A binder for this site has to cover a long, largely greasy surface of helices, strands and loops while accommodating the charged side chains scattered along it. The target is a CpXC domain-containing protein from Candidatus Lokiarchaeota, possibly just one domain of it. All structures and binding effects here are computed, not measured in a laboratory.

Target sequence: MTNAPDIGNKIKKIYHCPICKKTHEIFFQSDFANNRSKYPFSYVFLHKYENSENIEDKDKEILTTIYVDAQLNIRGVEALLNEDDTNILSKDISKEIIGKLTRFILELQDEHEILIKKFNDLEKKCEELSKP

The starting binder, a three-helix minibinder of 92 residues: GDIDIFLQKFARILDAMKDQDDPEQKIKILLFLLRQAKKLFEKALRIIADDDNREAQAAALRRVLRDLEVEEERLLLLQRRRRRRLRRRRRR

Co-folded model of the target and the binder:
């Protein structure tokens, strides 16, 4: 019907978002916890603030990390909003701090290039499978 | 300090991206992180801009900001290409 997942075969779990101050549902395939390098493992995603009573915040996205064990139980939740976290910079920024920020950017750029390559490879495959 | 804790959190997020299989989520997460990085660098530049003795550092930060803006444009283009492709799949 749609590209929506097959919810009837999924395991429903809940987590509490400390920013939304409410409980959200998340659905896992039964094998979601299989073959992870360690437990609990972290899983990162964005969810939208969907409180209809606060229309001014309707498009905010919350960077959410859940910590999932081998039985799919959620053992922890971290949430991050944008702008307010920039208060971590003091008014006296050392050369060491600038160096740390620069190294972080290099890691971010590397992940970006990996994602671009994956998408370009997938797009190329789709074009090859499409007939003239 | 607080910056080290923040950078450790971002490193954990980048590592967790290995387990995120949804390309749309990956693009959104990278855009989120990139925009956070831009704001951090803009704030750092504002803090040091009044010190003439740090112009080399300010110039380096400006270069990074330009690079991040290019990366953001590339991510947004990738997002548009992916969404256009998904719309094509819905047509008969």

Each variant makes one or more swaps in the incumbent, the best binder so far, and is compared with it.

Does Ile13Leu leave the target more firmly bound than the starting design does?

Result: No, less firmly, by prediction. In the binder's first helix, Ile13 rests against target Leu63. Leucine keeps that contact and adds target Val44, while binder Gln36 loses target Asn82. The contacts offer no clear explanation, and the starting design stays.

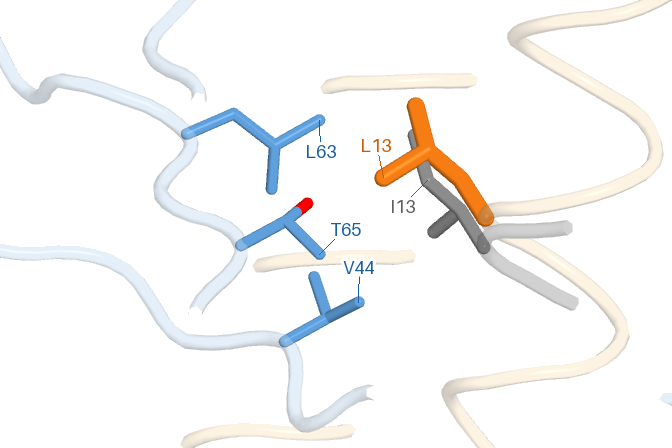
Ile13Leu beside target Val44, Leu63 and Thr65, with the old side chain gray, the new one orange and target residues blue. Only one of the repeated predictions is pictured each time, with dashes for its possible hydrogen bonds; a bond that most other predictions lack is treated as absent in the text.

If the incumbent acquires Ile27Pro, which way does binding move?

Result: Upward, the prediction says, and this variant becomes the incumbent. Both side chains touch target Leu115 from early in the second helix. Proline restricts the backbone and may subtly reposition that helix, though this is an inference. Elsewhere, binder Ile3 gains target Leu89 and binder Lys18 gains target Glu111, while contacts with target Val44 and Leu46 lapse.

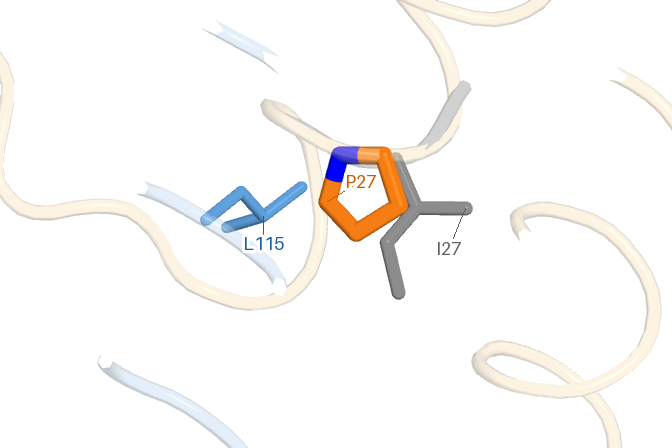
Ile27Pro beside target Leu115.

Would replacing the incumbent with the Phe6Asp variant improve our hit?

Result: No, it is a predicted setback. The first-helix phenylalanine lies against target Ile88, whereas aspartate finds no lasting partner. Binder Leu7, Leu33 and Leu40 also lose hydrophobic contacts. A short, charged side chain is probably poor cover for this greasy spot.

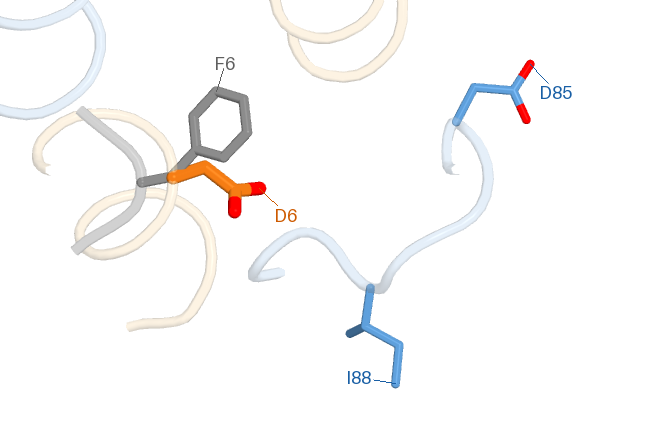
Phe6Asp with target Asp85 and Ile88.

Does Phe10Glu tend to improve or spoil binding?

Result: It seems to do neither in the model, so Phe10 stays. Its ring, in the first helix, touches target Leu80 and Phe104; glutamate retains only Phe104. Such tolerance of a charge is surprising, and suggests that this ring is not essential.

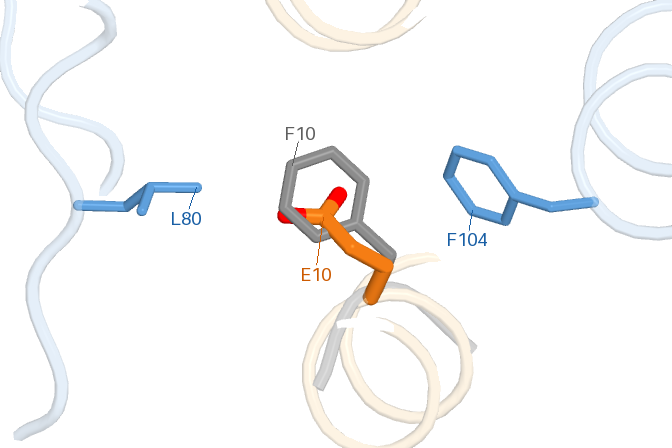
Phe10Glu with target Leu80 and Phe104.

If Arg85Glu goes into the binder, is the complex more or less stable?

Result: About equally stable, as computed, and the swap is not kept. Late in the third helix, arginine only grazes target Leu122 and Glu123, and glutamate only brushes target Cys126. With so little engagement, reversing the charge apparently matters little.

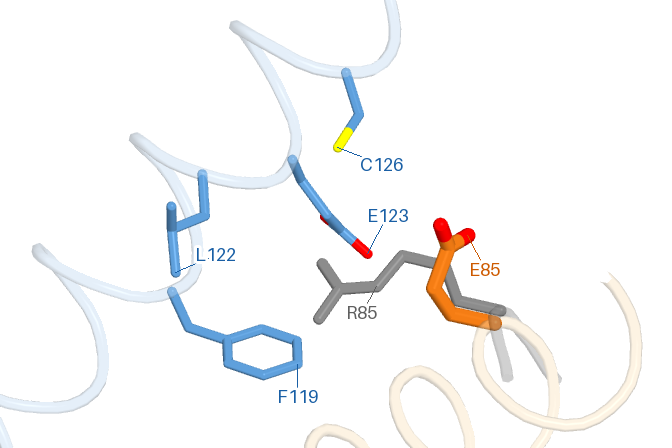
Arg85Glu near target Phe119, Leu122, Glu123 and Cys126.

Judge the Ala37Leu variant: does binding drop?

Result: No, predicted binding climbs, and Leu37 joins Pro27 in the incumbent. From the second helix, alanine reaches only target Phe104, while leucine extends to Ile105 and Leu108 as well. It probably fills spare room against this hydrophobic helix face. The gain comes even though binder Asp4 loses its salt bridge to target Lys100.

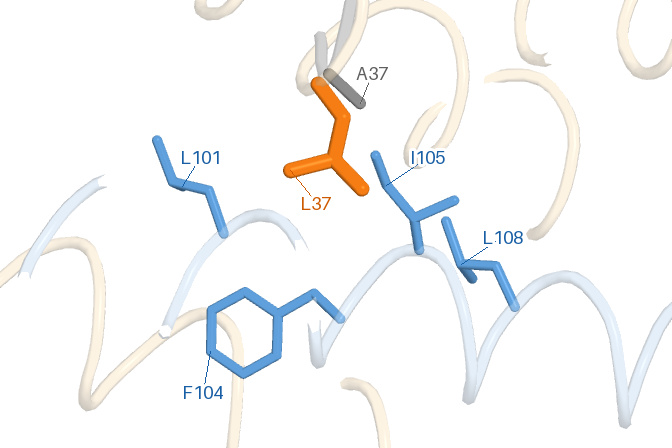
Ala37Leu among target Leu101, Phe104, Ile105 and Leu108.

Is the target held more firmly with Leu33Ile + Leu75Val than with the incumbent?

Result: No, the modelled hold is weaker, and both leucines stay. In the second helix, Leu33 spans target Leu63 and Leu108, but isoleucine meets only Leu108. In the third, valine preserves the contact of Leu75 with target His112. Both newcomers branch close to the backbone, which suits helices less well, but neither can be blamed separately.

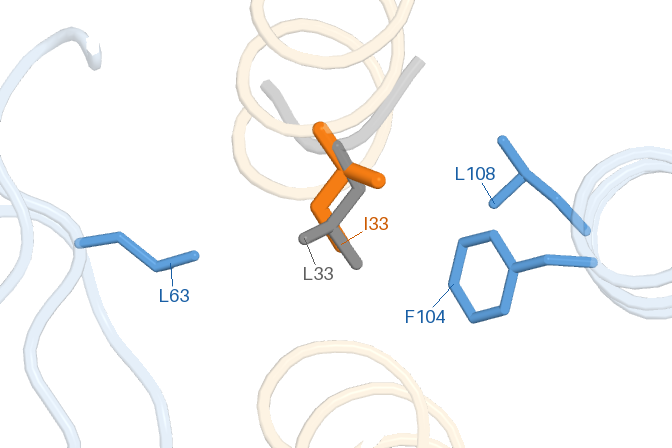
Leu33Ile with target Leu63, Phe104 and Leu108.

Suppose the incumbent takes on Ile13Met + Arg92Gln: where does binding go?

Result: Most likely downward, by prediction. Methionine reaches beyond target Leu63 to Glu78, Ala79 and Leu80, but neighboring binder Leu14 loses target Phe104 and Glu107. Position 92, at the binder's tip, has no stable contact either way. As with leucine earlier, wider reach at position 13 brings no evident reward, although this pair cannot isolate the cause.

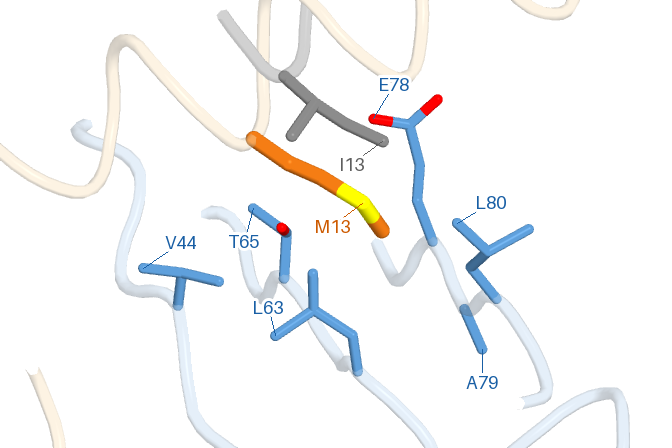
Ile13Met with target Leu63, Glu78, Ala79 and Leu80.

Would trading the incumbent for the Arg85Lys variant give us a better hit?

Result: No, the model sees a lateral change, and arginine stays. In this incumbent Arg85 touches target Cys126; lysine instead forms a salt bridge with target Glu123. Near the end of the interface, water may compete well enough to make that pairing worth little.

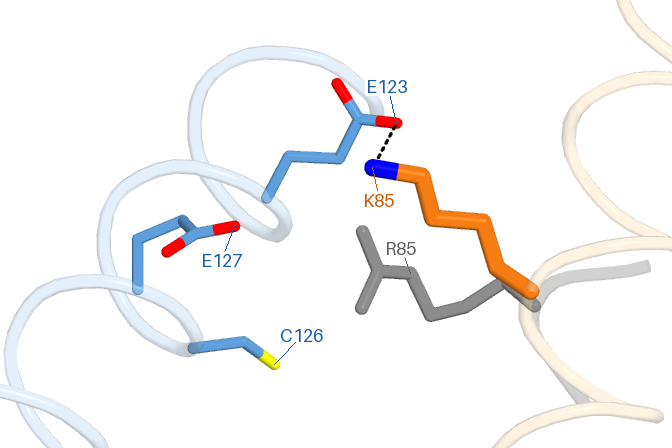
Arg85Lys near target Glu123, Cys126 and Glu127.

Is Ala11Arg + Gln20Ile likely to help or harm binding?

Result: It is predicted to harm binding badly. In the first helix, Ala11 sits against target Phe104; arginine trades this for salt bridges with target Glu107 and Glu111, and binder Leu14 loses Phe104 too. In the following loop, Gln20 touches target Tyr43 and Val44 and hydrogen-bonds to the Val44 backbone. Isoleucine has no polar side chain to offer and merely skims Val44. Either swap, or both, could be responsible.

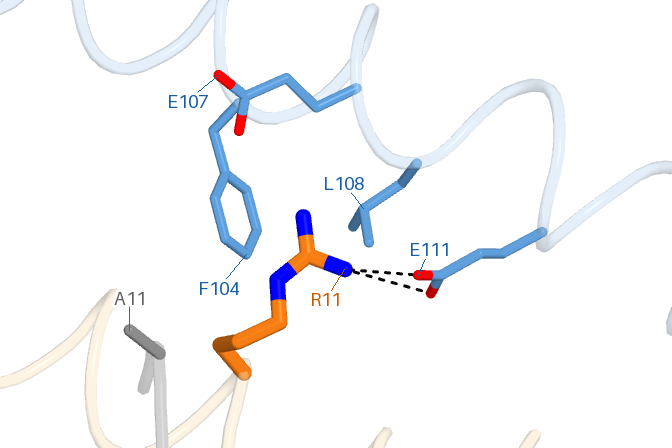
Ala11Arg with target Phe104, Glu107, Leu108 and Glu111.

With Leu61Trp in the binder, does the complex gain or lose stability?

Result: Its computed stability is about the same, so Leu61 remains. This third-helix leucine hardly reaches target Ile98, while tryptophan rests against it. There seems to be room for bulk here, but little benefit.

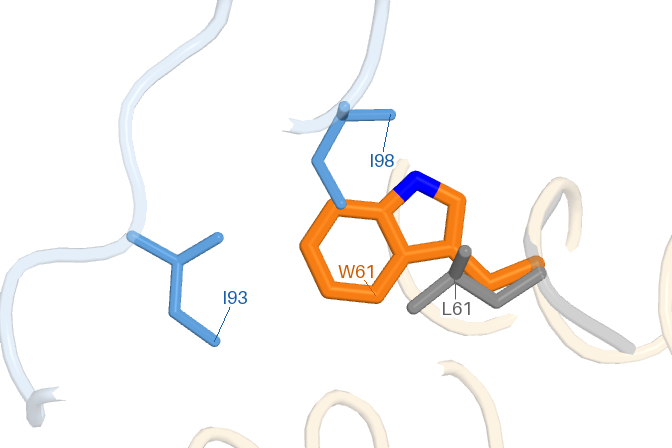
Leu61Trp near target Ile93 and Ile98.

Consider the Ala11Phe variant: does binding fall?

Result: Yes, predicted binding falls. The ring keeps alanine's contact with target Phe104 and adds Arg103 and Glu107, but binder Leu37 loses target Ile105 and binder Met17 loses target Glu111. Together with the arginine variant, this suggests that a large residue at position 11 disturbs the surrounding fit.

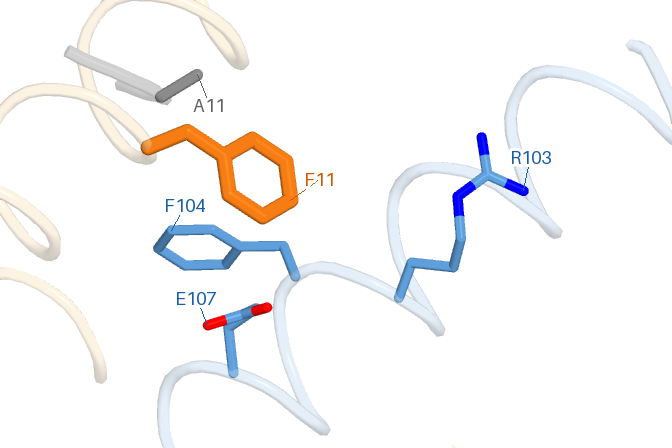
Ala11Phe against target Arg103, Phe104 and Glu107.

Does Asp19Asn + Arg85Phe grip the target more firmly than the incumbent does?

Result: Yes, more firmly in the prediction, and both swaps enter the incumbent. Late in the first helix, Asp19 has no regular partner, whereas asparagine hydrogen-bonds to target Arg36 and the backbone of target Ser42. Its amide can donate hydrogen bonds as well as accept them. Where Arg85 touches only target Cys126, phenylalanine also covers Phe119, Leu122 and Glu123, a plausible fit for a ring on this partly greasy patch. The credit cannot be divided between the swaps.

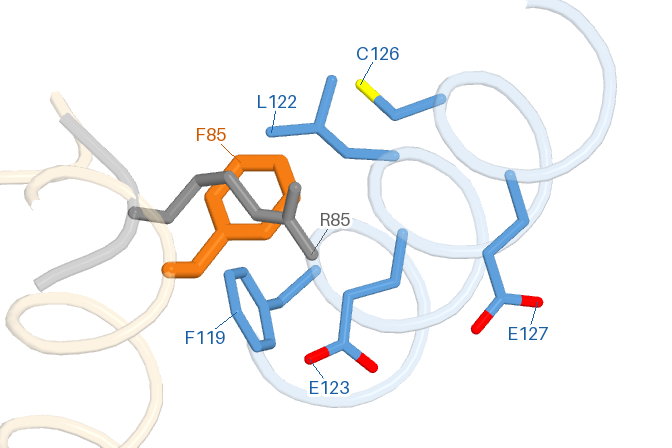
Arg85Phe with target Phe119, Leu122, Glu123 and Cys126.

If Asp4Ser is added to the incumbent, in which direction does binding shift?

Result: Probably nowhere; the prediction stays flat and Asp4 remains. Neither side chain at this first-helix position keeps up a contact with the target. The starting salt bridge to target Lys100 is already absent, so there seems little to lose.

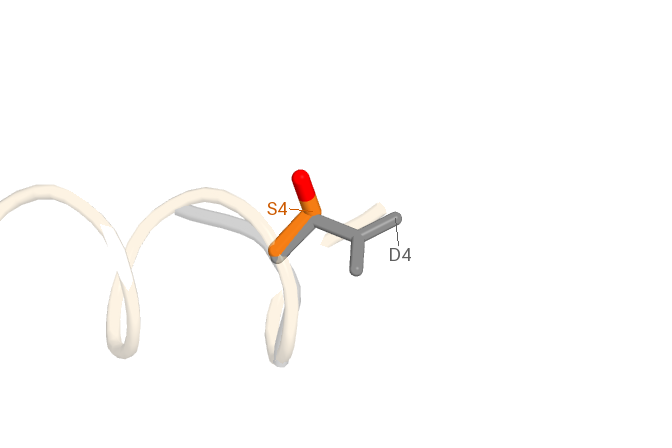
Asp4Ser, with no target residue close enough to draw.

Would adopting the Leu33Met variant improve our hit?

Result: No, it is a sideways move in the model and is not adopted. Methionine keeps target Leu108 and gives up target Leu63, as isoleucine does. Losing Leu63 is therefore unlikely to explain, on its own, the earlier setback with Leu33Ile + Leu75Val.

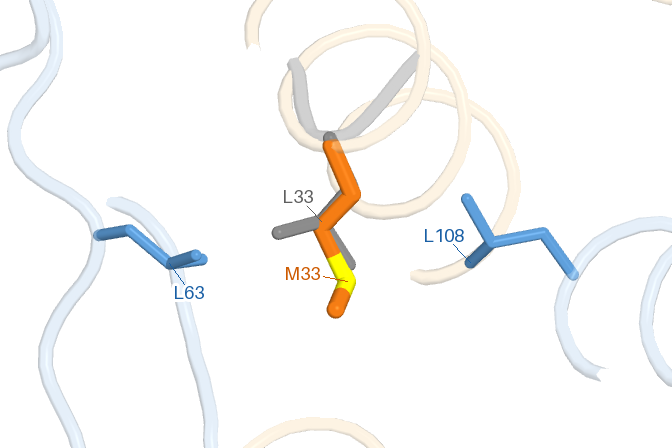
Leu33Met with target Leu63 and Leu108.

Does Phe6Asn tend to strengthen or spoil binding?

Result: It tends to spoil predicted binding. Asparagine still touches target Ile88, but binder Asp2 loses that residue, and binder Lys9 and Gln36 lose hydrogen bonds to the backbone of target Ala79 and Leu81. Since neutral asparagine and charged aspartate both fare worse, the missing hydrophobic ring is a likelier cause than charge alone.

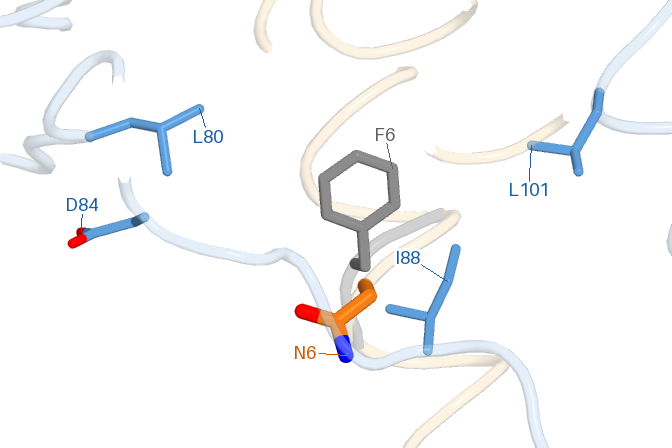
Phe6Asn with target Leu80, Asp84, Ile88 and Leu101.

If Lys39Arg + Glu71Asn goes in, is the complex more or less stable?

Result: About equally stable, by prediction, and neither swap is kept. In the second helix, lysine only skims target Asn82, Glu83 and Thr86, while arginine hydrogen-bonds to Asn82. In the third, Glu71 touches target Gln109 and hydrogen-bonds to His112; the shorter asparagine loses that bond and scarcely reaches either. The changes may offset each other, or both may be minor.

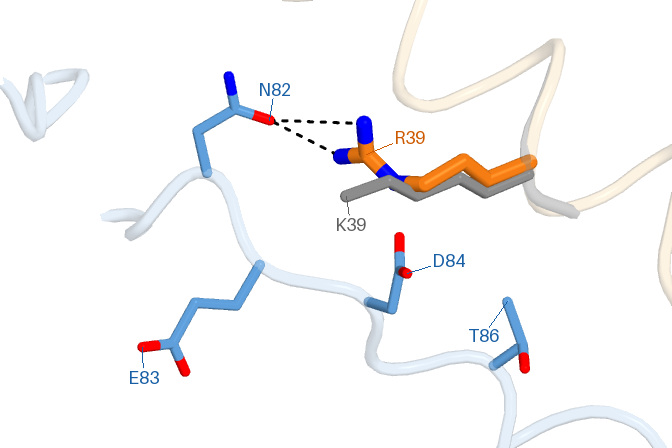
Lys39Arg near target Asn82, Glu83, Asp84 and Thr86.

Weigh up the Asp2Lys variant: does binding drop?

Result: No, computed binding holds steady, and Asp2 stays. Both residues touch target Ile88 from the start of the first helix. Neither forms a salt bridge with the target, which may be why the sign of the charge makes so little difference.

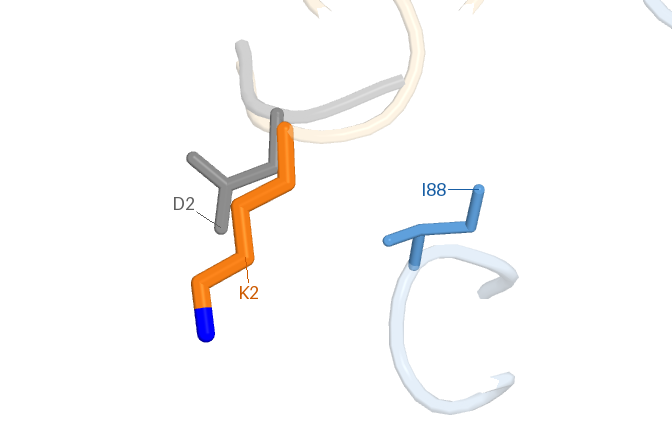
Asp2Lys beside target Ile88.

Does Arg54Gln leave the target more firmly bound than the incumbent does?

Result: No, about as firmly in the model, so Arg54 stays. From the loop between the second and third helices, arginine hydrogen-bonds to the backbone of target Ile93. Glutamine makes no persistent contact, suggesting that this bond is dispensable.

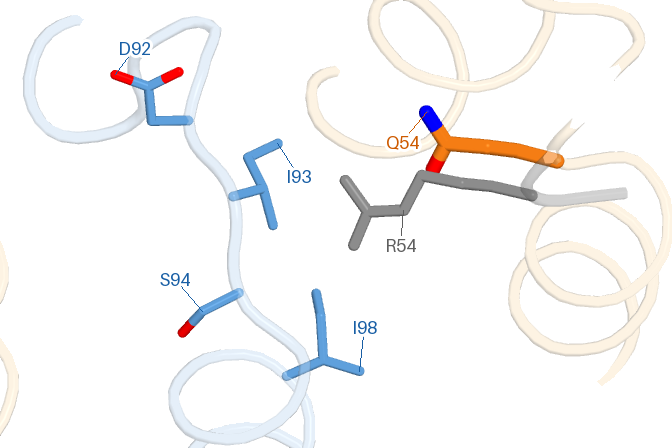
Arg54Gln near target Asp92, Ile93, Ser94 and Ile98.

The best design overall carries Asp19Asn + Ile27Pro + Ala37Leu + Arg85Phe. It is predicted to bind far better than the starting design, and its interface is modelled with confidence.

Final sequence: GDIDIFLQKFARILDAMKNQDDPEQKPKILLFLLRQLKKLFEKALRIIADDDNREAQAAALRRVLRDLEVEEERLLLLQRRRRRFLRRRRRR

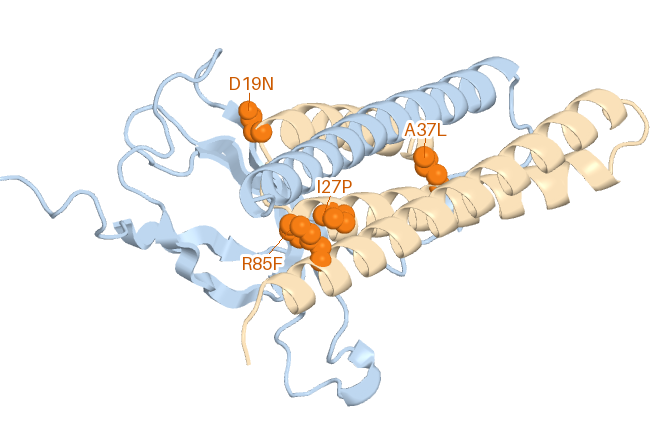
The whole final complex, with the target pale blue, the binder pale orange and side chains that differ from the start as orange spheres.

The predictions favor well-fitted hydrophobic cover for the target's Phe104, Ile105 and Leu108. In the binder, that means leucine at 37, a small alanine at 11, and leucine or methionine at 33. They also favor Phe6 against target Ile88, Ile13 against target Leu63, and Pro27 beside target Leu115, although the contacts do not explain the last two preferences.

Binder Asn19, hydrogen-bonding to target Arg36 and Ser42, and binder Phe85, covering target Phe119 and Leu122, are favored as a pair. Binder Gln20 is prudent to keep for its hydrogen bonds to target Tyr43 and Val44, though it is never tested alone. Binder positions 2, 4, 10, 54 and 61 tolerate the swaps tried.

The predictions argue against small polar residues at binder position 6, bulk at 11, and leucine at 13. They give little reason to chase extra contacts or salt bridges for their own sake, especially where these come at the expense of neighboring hydrophobic contacts.